User: This site on a DUF971 domain-containing protein from Ignavibacteria bacterium mixes greasy side chains with charged ones and exposed backbone. How can a nanobody cover the nonpolar parts while giving the polar groups partners in place of water?

Target: MAPIQIKIKEKKYLYIKWQDSTESSVRLTSLRRICPCAMCSEERLKQGKDYIPIYNDDQVAVLNVKMVGYYGINVHWKDGHKLGIYEYDLLRRIAEQQR

Starting nanobody: QVQLVESGGGLVQAGGSLRLSCAASGSIFSEAYMGWYRQAPGKQRDFLAVITRKGAAQYADSVKGRFTISRDNAKNTAYLQMNSLKVEDTAVYYCAALLLYYGAITYWGQGTQVTVSS

Predicted structure:
Amino acid sequence: MAPIQIKIKEKKYLYIKWQDSTESSVRLTSLRRICPCAMCSEERLKQGKDYIPIYNDDQVAVLNVKMVGYYGINVHWKDGHKLGIYEYDLLRRIAEQQR
Amino acid sequence: QVQLVESGGGLVQAGGSLRLSCAASGSIFSEAYMGWYRQAPGKQRDFLAVITRKGAAQYADSVKGRFTISRDNAKNTAYLQMNSLKVEDTAVYYCAALLLYYGAITYWGQGTQVTVSS
């Protein structure tokens, strides 16, 4: 199920409106914590599975969001991380877990 | 419960090709993004490529155009096709499985040596 609207709200949330008119909001800190890029993956390995990071503003600021095919988004972070691709069903599941 | 086993490493002449394989055990492969990394002696581990569950790939600039990541979900296997190999590609190559749904857990293989001779 594809989004029809994606935007950053309150500098805190990735907001998504889906084709069925349902909505999801993902905390930018949660999105950054699961970022699949190499640098983030290595940081998580060093920190262990139970570590909860404290991010500076640039690490959770989004410069750009690009669509990837019909199934995901690529997020560019202000701190230079730009290789993370998040699939739509993953984004929905993460948003549901935050409640 | 999770094991990643790399294979396909070895000695190859500069300009040659190798294909690395990463077989994943268990049910986690279908939920994972698969990645390839390498580490040369005395250097930090470098990102090479990542592929999403549905096949979208991204590459480090240093290998773009020469390396191709792919996955065969029926065989629970990820691949790294390495073409036009250079001496500076000599490293231990690691497969990684990224389980984003479960809090971004990363599993690593033991690594496979690739040596490129001139």

Expert: It has to match shape and chemistry locally. Numbering along each chain sequentially, the binder's CDR1 and CDR2 loops meet target strands around Tyr71, Ile85 and Glu87. CDR3 reaches helices bearing Ile34, Arg44, Leu90 and Arg93. All structures and binding effects here are calculated and still need testing in the laboratory. Each variant is compared with the template, the best design so far.

User: What does R53S+G55I+A104I do?

Expert: Predicted binding is weaker. In the template, binder Arg53 forms salt bridges with target Glu87 and Asp89, which serine cannot do. The variant has no reliable modelled placement, though, and the three substitutions cannot be separated.

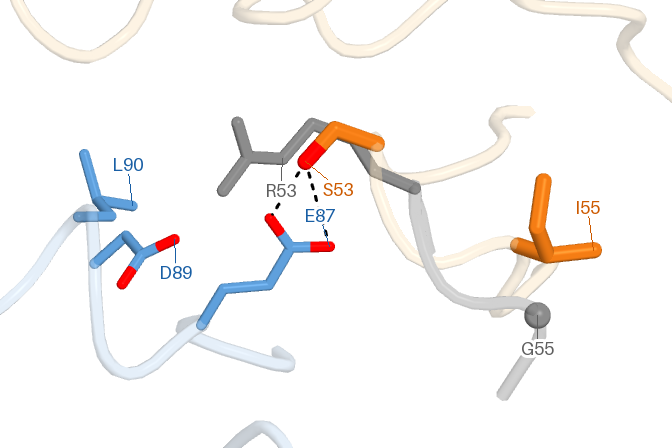
R53S and G55I near target Glu87, Asp89 and Leu90, with old side chains gray, new ones orange and target residues blue. The close-ups each come from a single predicted structure, whose polar contacts are dashed; the text goes by what most predictions agree on, which may be fewer bonds.

User: And R53N alone?

Expert: It is also predicted to bind more weakly. Its position on the target is uncertain, but asparagine is short and neutral, so losing the positive charge beside two carboxylates is a plausible cause.

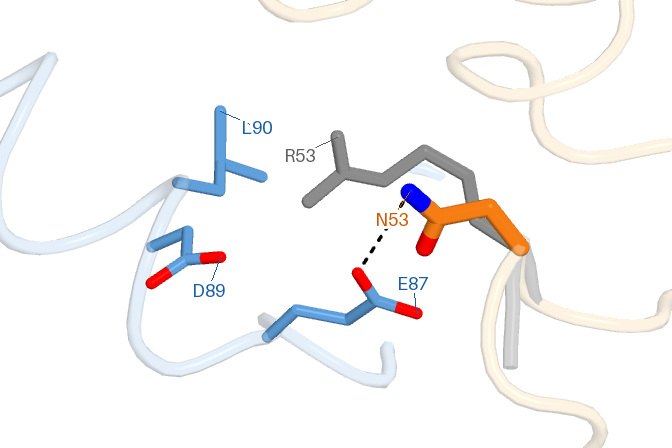
R53N with target Glu87, Asp89 and Leu90.

User: What about Y101F in CDR3?

Expert: This variant is predicted to bind more tightly and becomes the template. Binder Tyr101 lies against target Leu90 and Arg93, whereas phenylalanine touches Arg93, Ile94 and Gln97. Without the hydroxyl, the ring may settle more easily along this helix. Binder Glu31 also gains a salt bridge to Arg93.

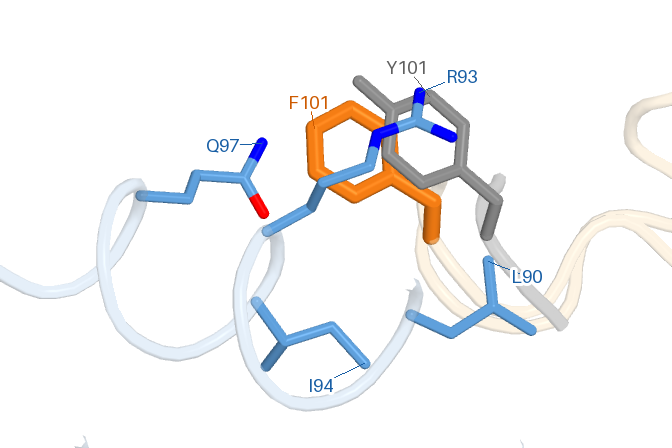
Y101F with target Leu90, Arg93, Ile94 and Gln97.

User: How does T52V+Q58N+L100M fare?

Expert: Predicted binding is stronger, and all three carry forward. Binder Val52 gives up threonine's hydrogen bond to target Glu87 but still touches it and Ile85, while binder Tyr33 gains a bond to Glu87. Asn58 keeps glutamine's bond to the target's Leu83 backbone and adds contact with Ile85. Flexible Met100 reaches target Ile34 and Leu90, where leucine touched Pro36. The Glu31 salt bridge drops out. Better nonpolar coverage may explain the gain, but no single substitution can be credited.

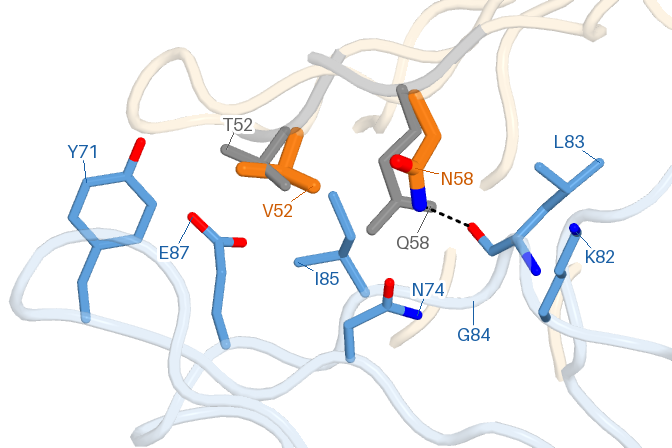
Q58N and T52V near target Leu83, Ile85 and Glu87, with the old binder laid onto the new pose.

User: What happens with K54I+L98D+F101I?

Expert: It is predicted to bind far worse, with no dependable docking geometry. In the template, binder Lys54 lies against target Tyr71, Leu98 against Pro36, and Phe101 against the Leu90 helix. Putting aspartate's charge beside proline could be costly, though either other substitution may contribute.

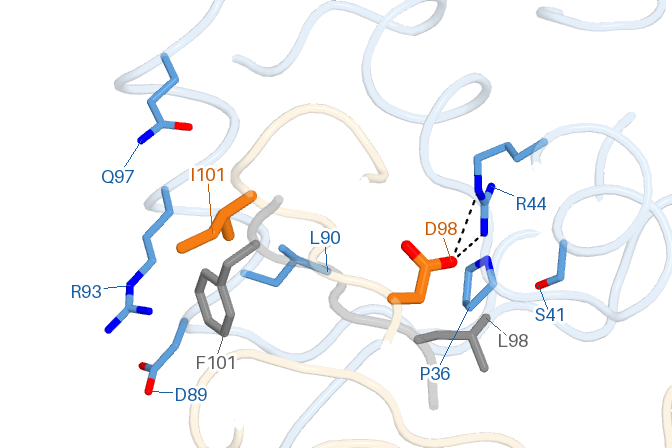
F101I and L98D near target Pro36, Leu90 and Arg93.

User: What about Y33F in CDR1?

Expert: The calculation strongly disfavors it. Binder Tyr33 hydrogen-bonds to target Glu87 and to the backbone at Ile85 and Glu87. Phenylalanine touches Glu87 and Leu90 but makes none of those bonds, suggesting that this hydroxyl satisfies polar groups the interface covers. Binder Arg53 also ends up near the like-charged target Arg93.

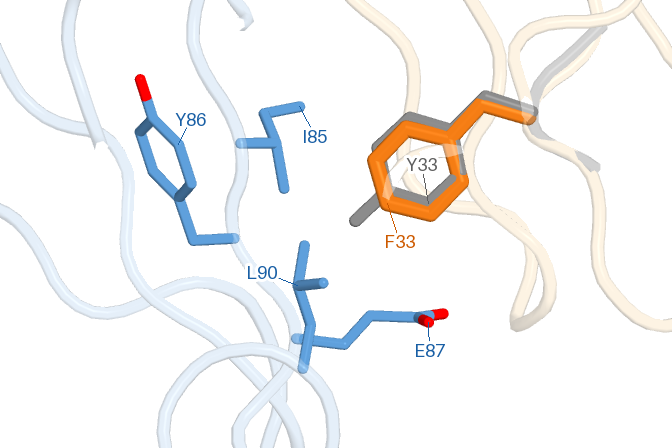
Y33F with target Ile85, Tyr86, Glu87 and Leu90.

User: And G55A?

Expert: Predicted binding is weaker. Both glycine and alanine only graze target Tyr71, so the contacts do not explain it. This stretch of CDR2 may need a backbone conformation that glycine adopts most easily.

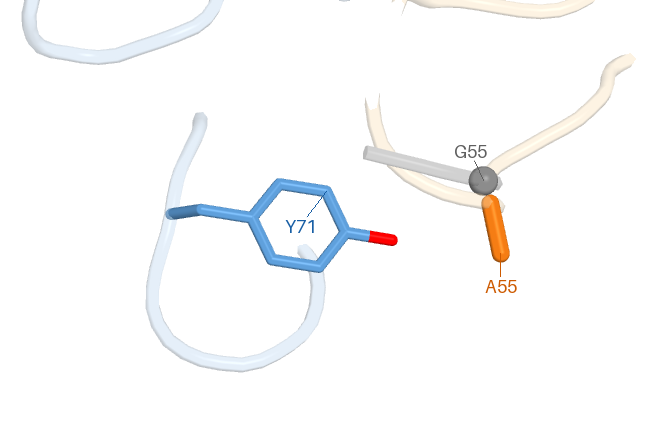
G55A beside target Tyr71.

User: How about R53L+F101L+A104M?

Expert: This combination is predicted to bind worse. Binder Leu53 touches target Glu87 and bonds to it through its backbone, but both salt bridges disappear. Leu101 stays against target Leu90 and Arg93, adding a backbone bond to Gln97. Met104 touches target Ile34 and Arg44 without alanine's backbone bond to Arg44. The lost polar contacts may outweigh the new ones.

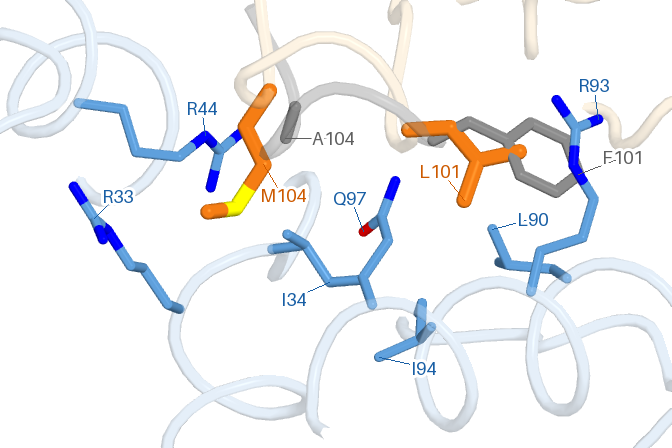
F101L and A104M near target Ile34, Arg44, Leu90, Arg93 and Gln97.

User: What does R53K do?

Expert: It is predicted to bind better and becomes the template. Binder Lys53 keeps the salt bridge to target Asp89, and trades the one to Glu87 for a hydrogen bond from its own backbone. Binder Phe101 also regains contact with target Ile94 and Gln97. Lysine may supply the useful charge in a slimmer shape that lets neighboring contacts settle.

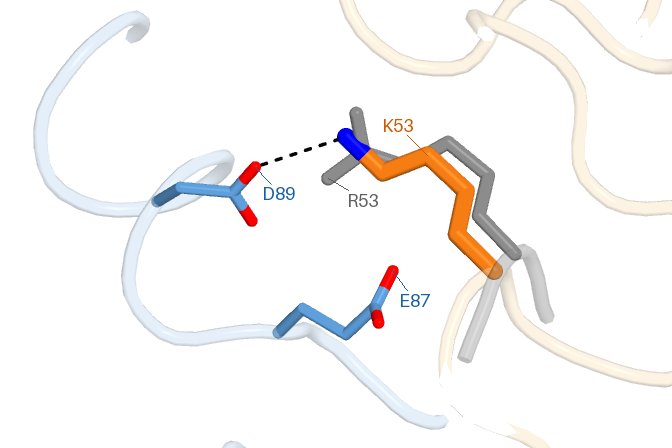
R53K with target Glu87 and Asp89.

User: And N58E+M100L+A104T?

Expert: Predicted binding is much weaker. Binder Asn58 bonds to the target backbone at Lys82 and Leu83, while glutamate bonds at Gly84 instead and brings charge against Leu83 and Ile85. Leu100 exchanges target Ile34 for Pro36, and Thr104 loses the backbone bond to Arg44. The binder's framework residues Tyr37 and Phe47 also lose contacts around Pro36, so the cost may be spread widely.

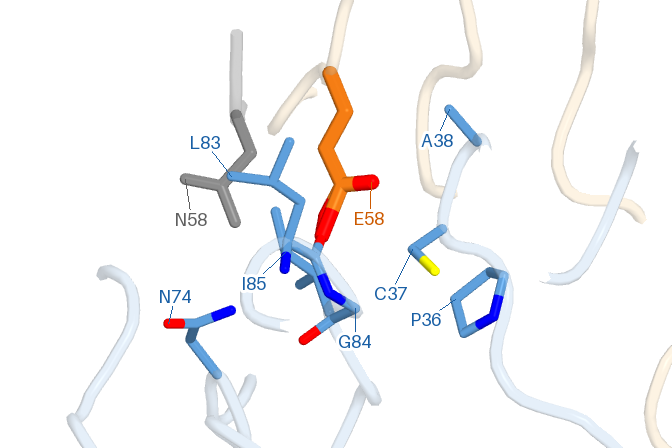
N58E near target Leu83, Gly84 and Ile85.

User: What about A104I by itself?

Expert: The calculation disfavors it. Binder Ala104 nestles against target Ile34 and Arg44, with its backbone bonded to Arg44. Isoleucine loses all of this and touches Arg33 instead, while binder Leu98 and Phe101 lose contacts too. The extra bulk probably displaces CDR3.

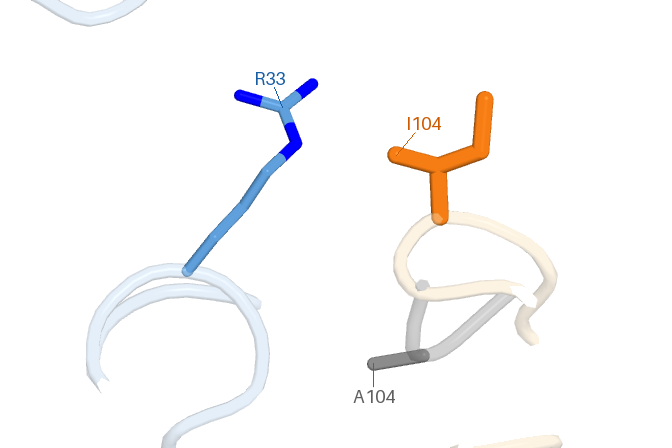
A104I near target Arg33, with the old binder laid onto the new pose.

User: How does A56G compare?

Expert: Predicted binding is essentially unchanged, and the template keeps alanine. Binder Gly56 loses the methyl group's contacts with target Tyr71 and Ile85 but retains the backbone hydrogen bond to Tyr71. The backbone seems to matter more than the side chain here.

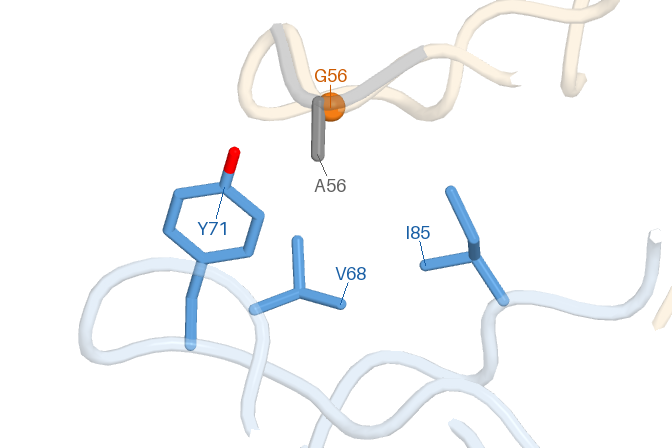
A56G with target Val68, Tyr71 and Ile85.

User: What happens with V50I+F101Y+A104Y?

Expert: It is predicted to bind much more weakly. Binder Ile50 touches target Pro36 just as valine does. Tyr101 gains a hydrogen bond to target Arg93 and contact with Leu90, but leaves Ile94 and Gln97. Tyr104 remains against target Ile34 and Arg44 without the backbone bond. Both tyrosines echo earlier single substitutions, though their shares are unknown.

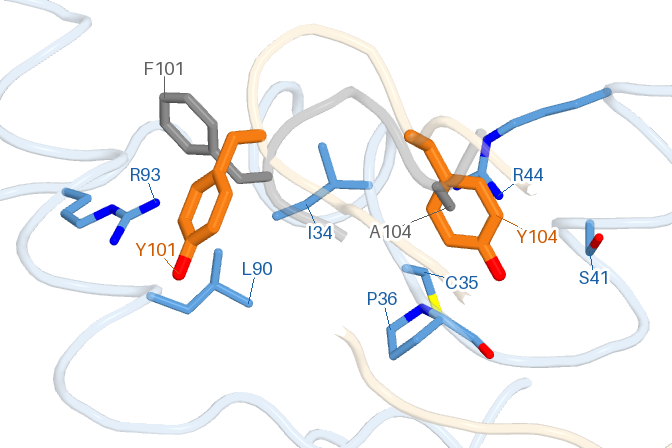
F101Y and A104Y near target Ile34, Arg44, Leu90 and Arg93.

User: And G103L?

Expert: It is predicted to bind about as well, so the template stays. Binder Gly103 only brushes target Arg33, Ile34 and Arg44, while leucine rests against Arg33. There appears to be room here, but little reward for filling it.

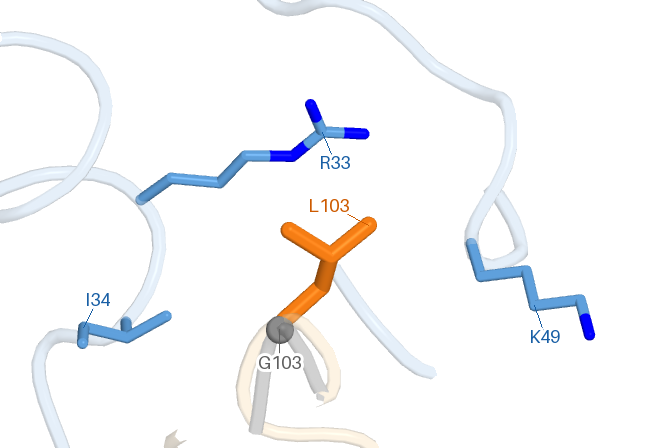
G103L with target Arg33, Ile34 and Lys49.

User: What about G55V?

Expert: Predicted binding is far weaker. Valine makes fuller contact with target Tyr71 than glycine does, but binder Lys53 loses its backbone bond to Glu87, and binder Phe47 and Val50 leave Pro36. As with alanine, a side chain here may strain CDR2, and a branched one more so.

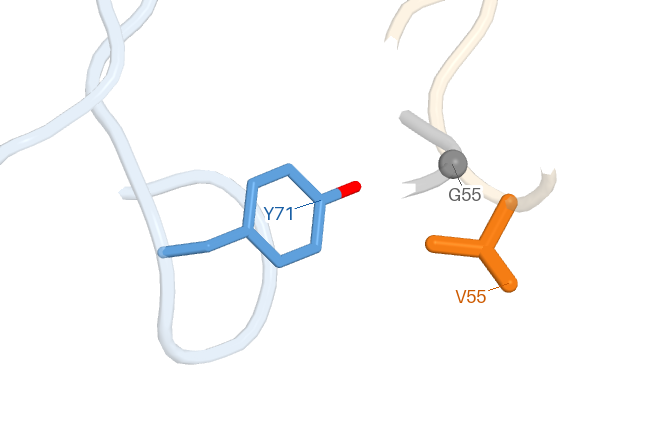
G55V beside target Tyr71.

User: How does Y33K fare?

Expert: It is strongly disfavored by the calculation. Lysine could in principle pair with target Glu87, but the variant has no trustworthy bound arrangement. A flexible charged chain probably cannot replace binder Tyr33's rigid ring and positioned hydroxyl.

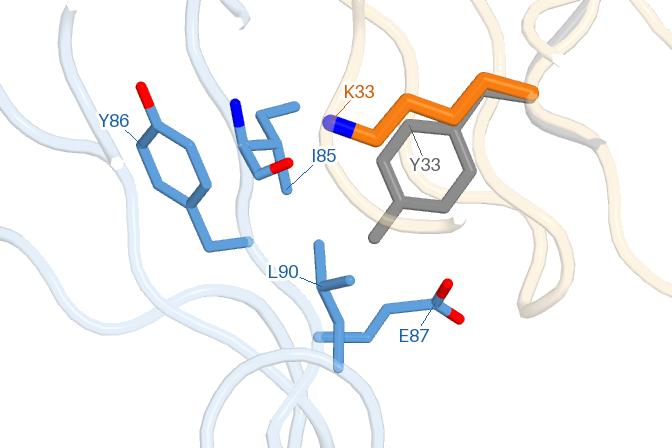
Y33K near target Ile85, Glu87 and Leu90, with the variant laid onto the earlier design's pose.

User: And Y33L+V52I+F101L?

Expert: This variant is predicted to bind far worse, and its placement is too uncertain to assign contacts. Leucine cannot make binder Tyr33's side-chain hydrogen bonds to target Glu87, which fits the other results at that position. Enlarging binder Val52 beside Ile85, or removing the Phe101 ring from its helix, could add to the loss.

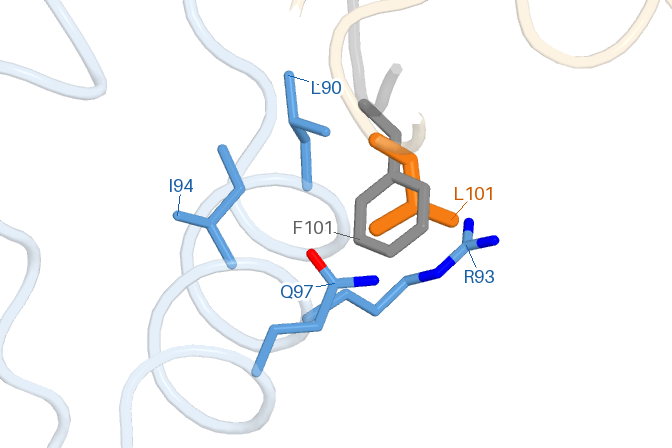
F101L with target Leu90, Arg93, Ile94 and Gln97.

User: Which design comes out best overall?

Expert: The one carrying T52V+R53K+Q58N+L100M+Y101F. It is predicted to bind far better than the starting nanobody, with moderate confidence in the modelled interface.

Its sequence: QVQLVESGGGLVQAGGSLRLSCAASGSIFSEAYMGWYRQAPGKQRDFLAVIVKKGAANYADSVKGRFTISRDNAKNTAYLQMNSLKVEDTAVYYCAALLMFYGAITYWGQGTQVTVSS

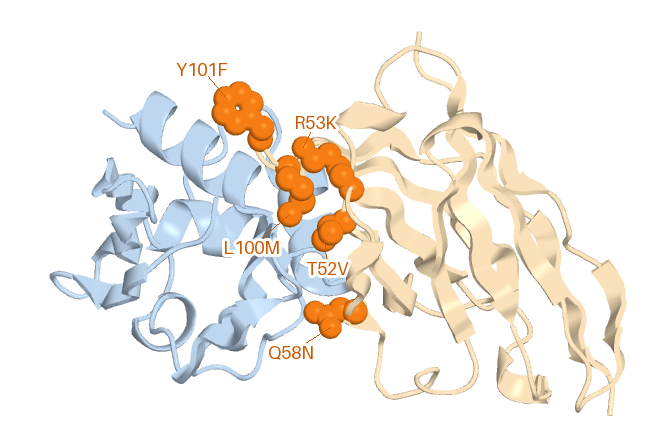
The final complex, with the target pale blue, the binder pale orange and side chains that differ from the start as orange spheres.

User: So what does this target want from a binder?

Expert: The predictions favor a polar core around target Glu87 and Asp89, served by tyrosine at binder position 33, a positive side chain at 53, preferably lysine, and CDR2 backbone hydrogen bonds. Around it they favor nonpolar cover, with binder Phe101 along the target's Arg93 helix and the unaltered Phe47, Val50 and Leu98 over Pro36. Binder Val52, Asn58 and Met100 are supported only as a group.

The calculation also favors keeping glycine at binder position 55 and alanine at 104, while the changes tried at 56 and 103 make little difference. The things to avoid are removing Tyr33's hydroxyl, neutralizing position 53, and adding bulk that costs a backbone hydrogen bond.